A leucine on one of the target's helices sat in the middle of this binding site, with side chains from two binder helices gathered around it. The target was a nuclear transport factor 2 family protein from Mycobacteriales, and its partner was a 92-residue minibinder.

Target sequence: MTDVTPGKLASDLAQAFGKPDAMADLLTDDVTWWISPTIPPEIMANESAGRETIRTNMQKVFSLLYNADSVRVTVKNAISEGTSGAVRFTLNAEFPNGGAYENEYTVWVEVVDGLISQVWEYCDAAWAVVQMQAAGIDIQPAGA

Starting binder sequence: SEVAALYFFYYAIAKMSVSMYRSGVKEGSKDLLRDLLKSVKKAIKLLDEDFEDVMNNDDISDEEKRNAKKSHKKISKILKKLKKKIKEELAQ

The predicted pose of the binder on its target:
Amino acid sequence: MTDVTPGKLASDLAQAFGKPDAMADLLTDDVTWWISPTIPPEIMANESAGRETIRTNMQKVFSLLYNADSVRVTVKNAISEGTSGAVRFTLNAEFPNGGAYENEYTVWVEVVDGLISQVWEYCDAAWAVVQMQAAGIDIQPAGA
Amino acid sequence: SEVAALYFFYYAIAKMSVSMYRSGVKEGSKDLLRDLLKSVKKAIKLLDEDFEDVMNNDDISDEEKRNAKKSHKKISKILKKLKKKIKEELAQ
């Protein structure tokens, strides 16, 4: 298949979690990335703009919050409608103390000229916080 | 602000690292402490690089730069002290 659909780009984006250069190659220079505000901003800014900003943010999170080689992504489903795509996937990783992280994500993308121009990211924020607390991260849910 | 979120991230990493240090000492786990040392060294490097980027960014206000200096100093002190403590513990 030589055609690239928004759903395929969303799936490629999911599989690039933990691979900051590969992820940056999928993005427009002026991309925006929104993460649900229930994710504590100490972990990730709720809004980011610019390909390089997103690349370096991912690099920091995946090099400091997790053991680098532990990240695994399993895409469950991806869909396209017009210029929009969406993907559901599981991310598995290990915290530096060896504790497991697993969560379920849904990510929506908008595509311009074959590249992702906007990203909306959701995960189970409550489960993320519980697992991070169990790993020793002193953190509270955003908005309490 | 993007600058505030950056230093909140590093502060969270510092608090996590202190908690992991205490657990590693309590359990006598040198493997955990060796892994933590690698992570702390990386965090110090990235923290210093981000600080330089903040200070060299003309779009960041003088007030935000002053806050970044305070945050960087505080977090760097925590991480460097922790690095020293981990090395001492591993040498025993």

Nothing here was measured: the structures were predicted, and every effect on binding was a model's judgment of the interface.

At the start, the binder's first helix ran from target Glu42 and Ile43, past that leucine, Leu64, to loops holding target Pro96, Asn97, Ile137 and Asp138. Its second helix lay against target Lys60, Ser63 and Leu64. Each mutant was built from the best binder so far, the incumbent, and compared with it.

The first substitution, Phe9→Tyr, altered a first-helix ring that nestled among target Glu42, Ile43, Lys60, Val61 and Leu64. The mutant was predicted to bind far worse. The model could no longer place the binder with confidence, so there were no reliable contacts to read. Perhaps this largely nonpolar spot had neither room nor a partner for the added hydroxyl.

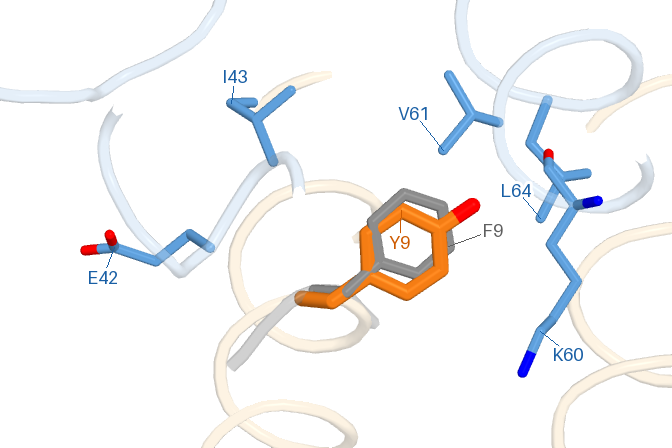
Phe9→Tyr laid onto the earlier pose, with the old side chain in gray, the new one in orange, and target Glu42, Ile43, Lys60, Val61 and Leu64 in blue. Here and below, any dashes link polar atoms that lie close in one sampled model; the text goes by what most predictions agree on, which may be fewer bonds.

On the second helix, Asp35→Lys reversed the charge of a residue that only grazed target Pro96. This was predicted to improve binding, and the mutant became the incumbent. Lys35 rested against target Asn97, while binder Leu6, Phe8 and Tyr10 picked up target Lys60, Pro41 and Leu64, respectively. The longer side chain probably reached the loop more easily and helped the whole binder settle.

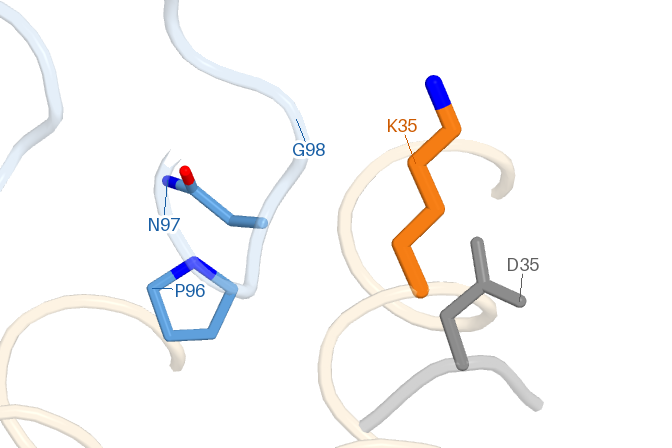
Asp35→Lys beside target Pro96, Asn97 and Gly98.

Farther along that helix, Asp50→Trp replaced an acid that formed a salt bridge with target Lys60. By the model, this mutant was less likely to bind. The tryptophan found no lasting partner, and binder Phe8 came away from target Pro41 and Glu42. Losing the charge pair was the likeliest cost.

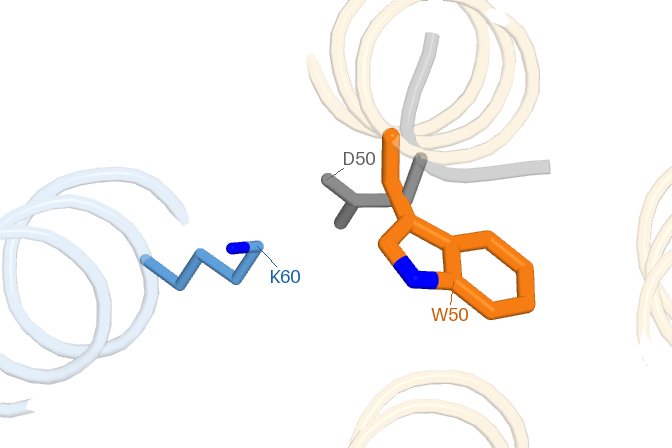
Asp50→Trp with target Lys60.

Glu2→Asp shortened a residue near the start of the first helix that brushed target Thr53. Predicted binding was about the same, so the incumbent stayed. Asp2 held no consistent contact, and binder Phe8 and Ser19 lost touch with target Pro41 and Ile137, respectively. Those contacts apparently counted for little.

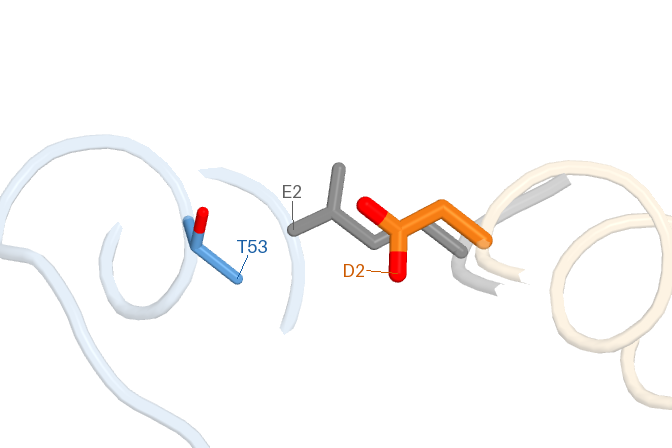
Glu2→Asp near target Thr53.

Leu46→Met changed a second-helix residue that leaned on target Leu64. The substitution was computed to be favorable and was carried forward. Met46 kept that contact and also reached target Lys60 and Ser63. Its longer, unbranched chain plausibly followed the surface of the target helix better than leucine had.

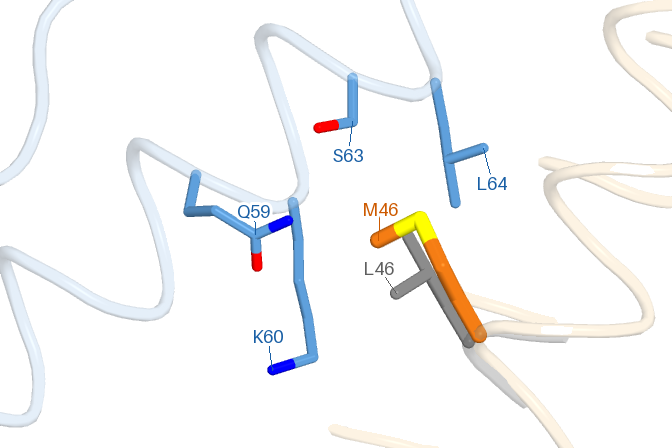
Leu46→Met with target Gln59, Lys60, Ser63 and Leu64.

The next mutant combined Tyr10→Phe and Met46→Val. Tyr10, on the first helix, had touched target Leu64, and Met46 had spanned target Lys60, Ser63 and Leu64. The pair was predicted to weaken binding greatly. Both new residues still met Leu64, but Val46 missed Ser63, binder Met16 lost target Leu65, and binder Ser19 lost target Asp138. Valine is short and poorly suited to helices, which made it a suspect, though the missing tyrosine hydroxyl could also have mattered.

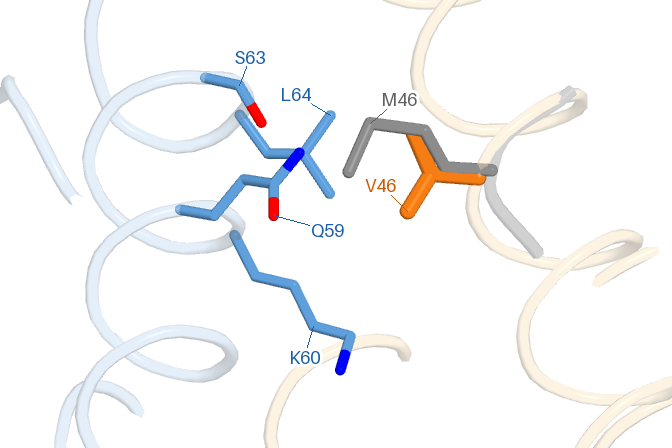
Met46→Val with target Gln59, Lys60, Ser63 and Leu64.

Phe8→Lys and Leu32→Lys came together, replacing a first-helix ring against target Glu42 and a second-helix leucine against target Asn97. This mutant was predicted to bind far better and took over as the incumbent. Lys8 still lay against Glu42, Lys32 only skimmed Asn97, and binder Phe9 gained target Ile43. Removing greasy side chains from polar edges of the site may have helped, but neither substitution could be credited alone.

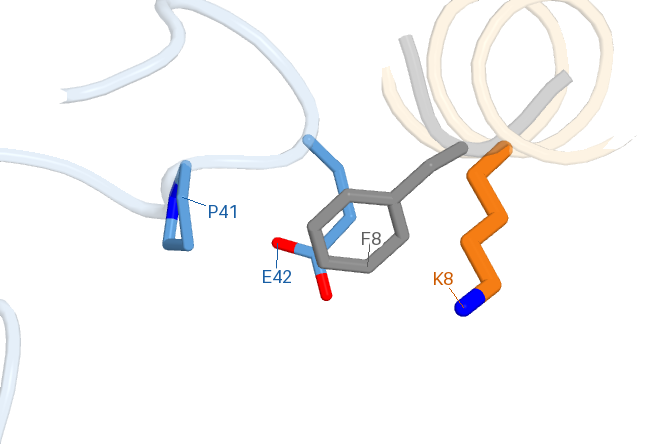
Phe8→Lys beside target Pro41 and Glu42.

Met20→Tyr altered a first-helix residue that fitted against target Pro96, Asn97 and Ile137 and shared a backbone hydrogen bond with target Gly136. It was computed to be strongly unfavorable. Tyr20 kept the packing and added target Ala135, but the hydrogen bond vanished, as did contacts from binder Lys8, Phe9 and Ala12 to the target's Glu42–Ile43 loop. The rigid ring may have levered the helix out of position.

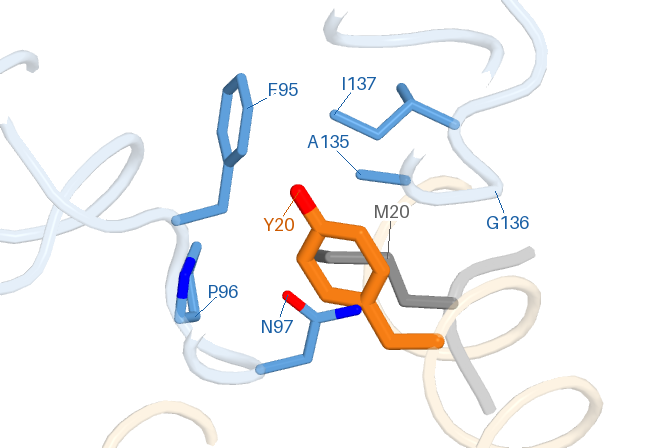
Met20→Tyr among target Phe95, Pro96, Asn97, Ala135, Gly136 and Ile137.

Glu2→Asp came up again on the newer incumbent, where the glutamate still just reached target Thr53. The prediction hardly moved, and the substitution was not kept. Asp2 had no stable contact, suggesting that this tip of the helix contributed little.

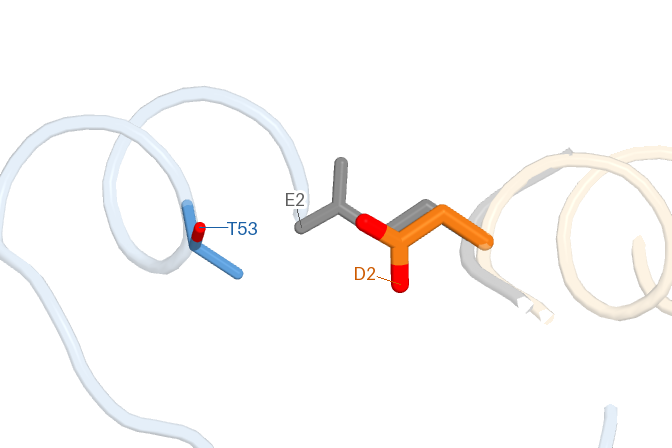
Glu2→Asp and target Thr53.

Ser19→Arg replaced a small first-helix residue that hydrogen-bonded to the backbone of target Gly136 and Asp138. The change was predicted to impair binding. Arg19 held on to Gly136 but lost Asp138, despite their opposite charges, and contacts with target Glu42 and Ile43 fell away. Serine's short reach probably let the helix sit close to the loop's backbone.

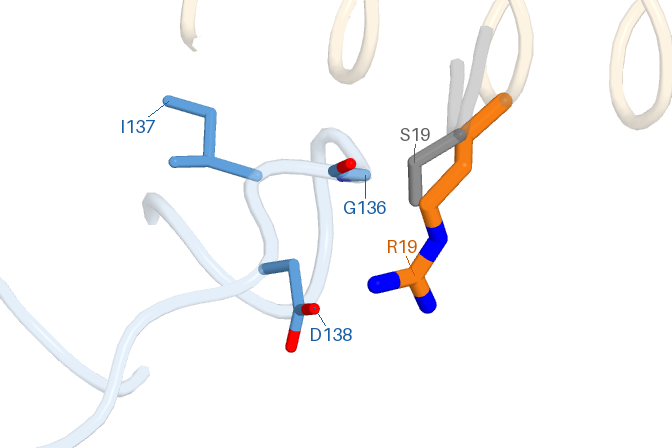
Ser19→Arg with target Gly136, Ile137 and Asp138.

Phe9→Ile exchanged the ring lying against target Ile43, Lys60, Val61 and Leu64 for a branched aliphatic group. The mutant was predicted to bind worse. Ile9 retained only Lys60, and a new hydrogen bond from binder Glu2 to target Thr53 did not compensate. Being hydrophobic seemed insufficient here without the ring's length and flat shape.

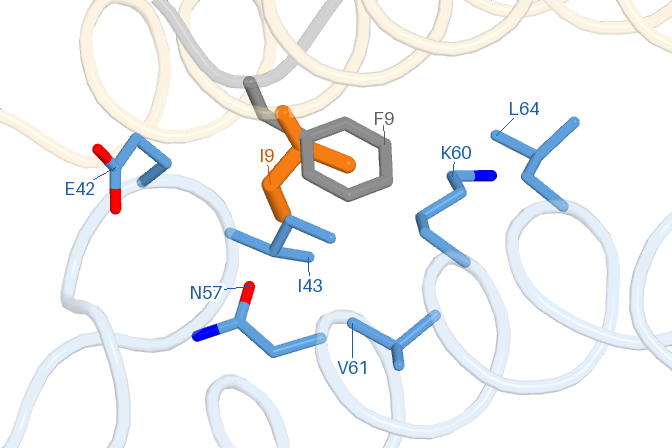
Phe9→Ile among target Glu42, Ile43, Asn57, Lys60, Val61 and Leu64.

Lys32→Arg kept the positive charge on a residue in glancing contact with target Asn97. It was computed to be roughly neutral, leaving the incumbent in place. Arg32 lay more fully against Asn97, but closer contact at this edge apparently added little.

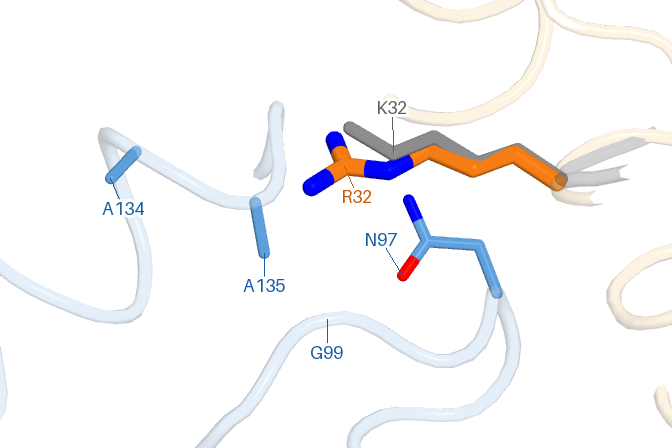
Lys32→Arg near target Asn97, Gly99, Ala134 and Ala135.

Ala12→Ile enlarged a first-helix residue that sat against target Ile43. The model judged this mutant less likely to bind. Ile12 touched both target Glu42 and Ile43, yet binder Phe9 lost Ile43, binder Met16 lost target Leu65, and binder Ser19 lost its hydrogen bond to target Asp138. The extra bulk probably acted as a wedge, gaining contact at its neighbors' expense.

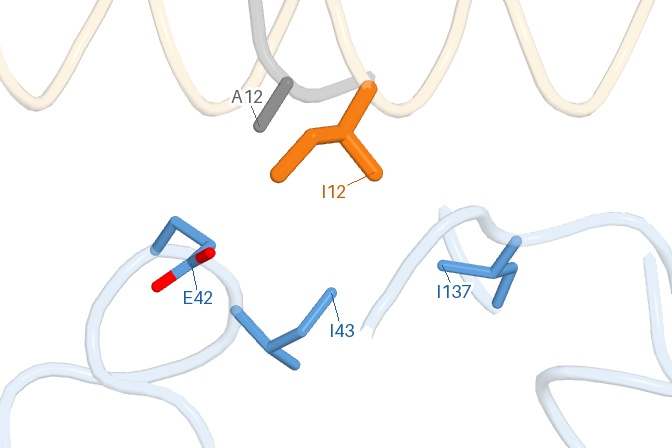
Ala12→Ile with target Glu42, Ile43 and Ile137.

Met16→Val and Lys32→Ser shortened two side chains, one on the first helix against target Leu65 and Ile137, the other at the fringe of target Asn97. Predicted binding was essentially unchanged, and neither was retained. Val16 kept Ile137 but gave up Leu65, while Ser32 remained marginal. Unless the two effects canceled, neither the Leu65 contact nor the charge at binder position 32 was essential.

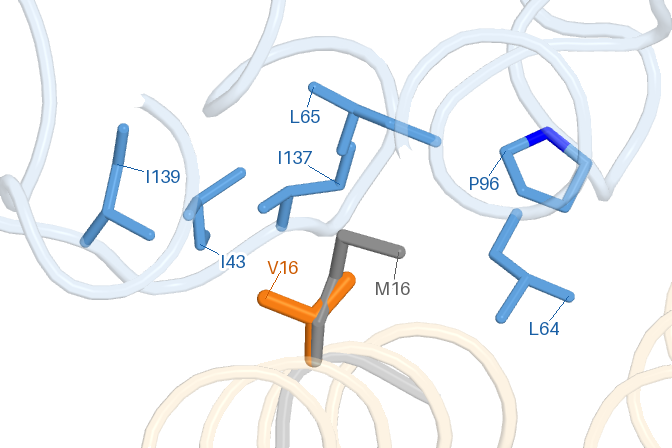
Met16→Val among target Ile43, Leu64, Leu65, Pro96, Ile137 and Ile139.

Another mutant paired Phe9→His, at the patch around target Val61 and Leu64, with Ser23→Gln, at a first-helix position that lightly touched target Gly136. Together they were predicted to weaken binding. Gln23 made a hydrogen bond to the backbone of target Ala134, but His9 had only faint contact with target Glu42, Ile43, Lys60 and Leu64. A smaller, polar ring likely filled the patch poorly, although its effect was not isolated.

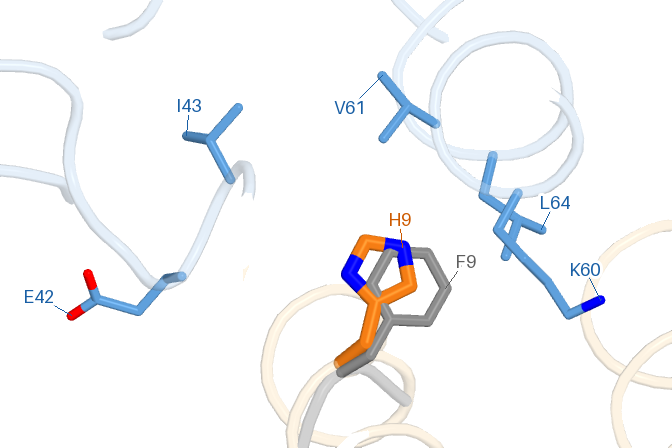
Phe9→His with target Glu42, Ile43, Lys60, Val61 and Leu64.

Leu6→Gln put an amide where a first-helix leucine had rested on target Lys60. The mutant was about as likely to bind as the incumbent, by the model, and was set aside. Gln6 hydrogen-bonded to Lys60, and binder Glu2 to target Thr53. Lysine offers both a hydrocarbon stem and a charged tip, so one kind of contact may simply have replaced another.

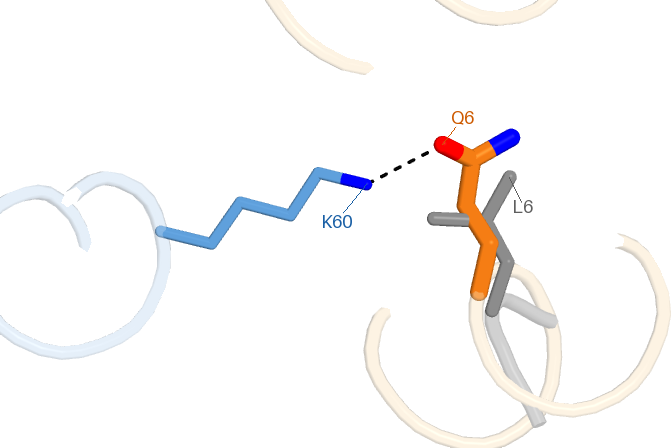
Leu6→Gln beside target Lys60.

Met20→Asp placed a short acid where methionine had bridged target Pro96, Asn97 and Ile137. It was predicted to impair binding severely. Asp20 hydrogen-bonded to Asn97 but lost its other partners, and binder Ser19 lost its bonds to the target backbone. A salt bridge from binder Lys15 to target Asp138 did not make up the difference. The gap between these loops seemed to need a longer, flexible, nonpolar chain.

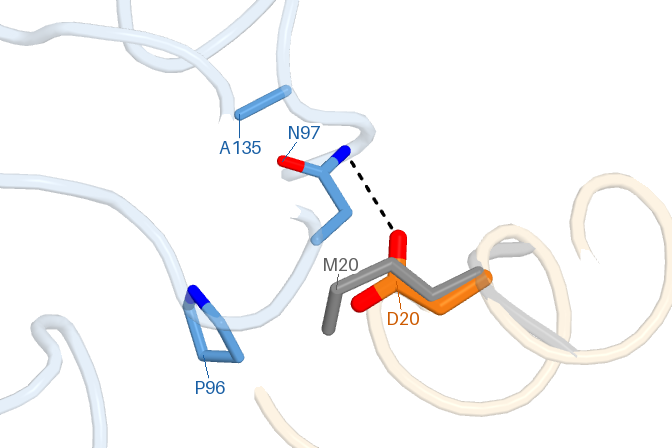
Met20→Asp with target Pro96, Asn97 and Ala135, the old binder laid onto the new pose.

Lys8→Met removed the charge from the first-helix residue lying against target Glu42. Predicted binding stayed roughly level, and the incumbent kept its lysine. Met8 rested on Glu42 just as Lys8 had, which suggested that a slender, flexible chain was enough here and that attraction between opposite charges mattered little.

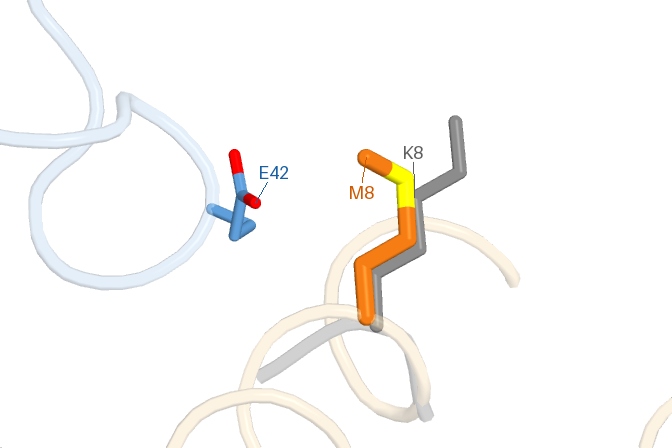
Lys8→Met beside target Glu42.

Met20→Ser and Leu36→Tyr shrank the methionine lying against target Pro96, Asn97 and Ile137 while enlarging a second-helix residue that grazed Pro96 and Asn97. The combination was computed to be highly unfavorable. Tyr36 settled against Pro96 and Asn97, but Ser20 scarcely reached Asn97, binder Ser19 lost its bond to target Gly136, and binder Phe9 and Ala12 left target Ile43. Losing methionine was the probable cause, given the other mutants at that position, though the tyrosine may have contributed.

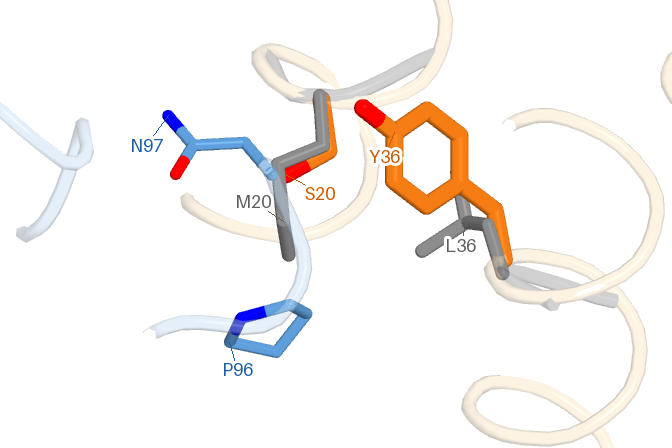
Met20→Ser and Leu36→Tyr with target Pro96 and Asn97, the old binder laid onto the new pose.

The best design overall carried four substitutions: Phe8→Lys, Leu32→Lys, Asp35→Lys and Leu46→Met. It was predicted to bind far better than the starting binder, and the model placed its interface with confidence.

Final binder sequence: SEVAALYKFYYAIAKMSVSMYRSGVKEGSKDKLRKLLKSVKKAIKMLDEDFEDVMNNDDISDEEKRNAKKSHKKISKILKKLKKKIKEELAQ

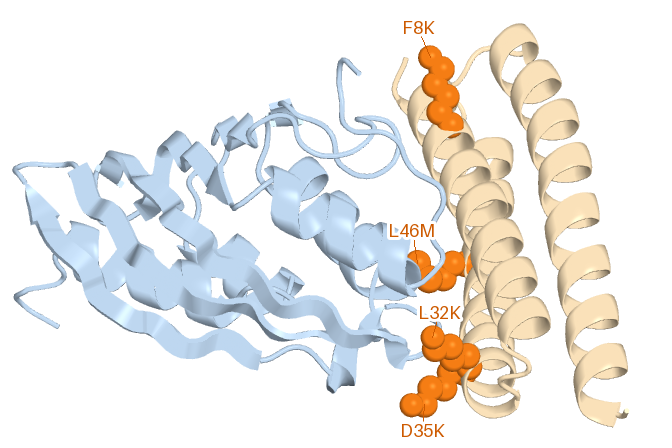
The whole final complex, with the target in pale blue, the binder in pale orange, and the side chains that differ from the start as orange spheres.

The predictions favored a binder that surrounded target Leu64 and held its first helix close to the neighboring loops. On that helix, they preferred phenylalanine at position 9, against target Ile43, Lys60, Val61 and Leu64, and flexible, nonpolar methionine at position 20, between target Pro96 and Ile137. Small residues suited the tight spots, with alanine at position 12 and serine at position 19, where it bonded to the target backbone. On the second helix, the model favored methionine at position 46 along the target helix, aspartate at position 50 paired with target Lys60, and lysine over aspartate at position 35, beside target Asn97.

The edges were more forgiving. Binder positions 2 and 6 accepted the alternatives tried, and positions 8 and 32 did far better in the predictions once their phenylalanine and leucine were replaced together, though neither appeared to need a positive charge. The changes to avoid, by the model, were a polar ring or a branched aliphatic group at position 9, extra bulk at 12 or 19, a rigid ring or a short polar chain at 20, loss of the salt bridge at 50, and possibly a short, branched residue at 46.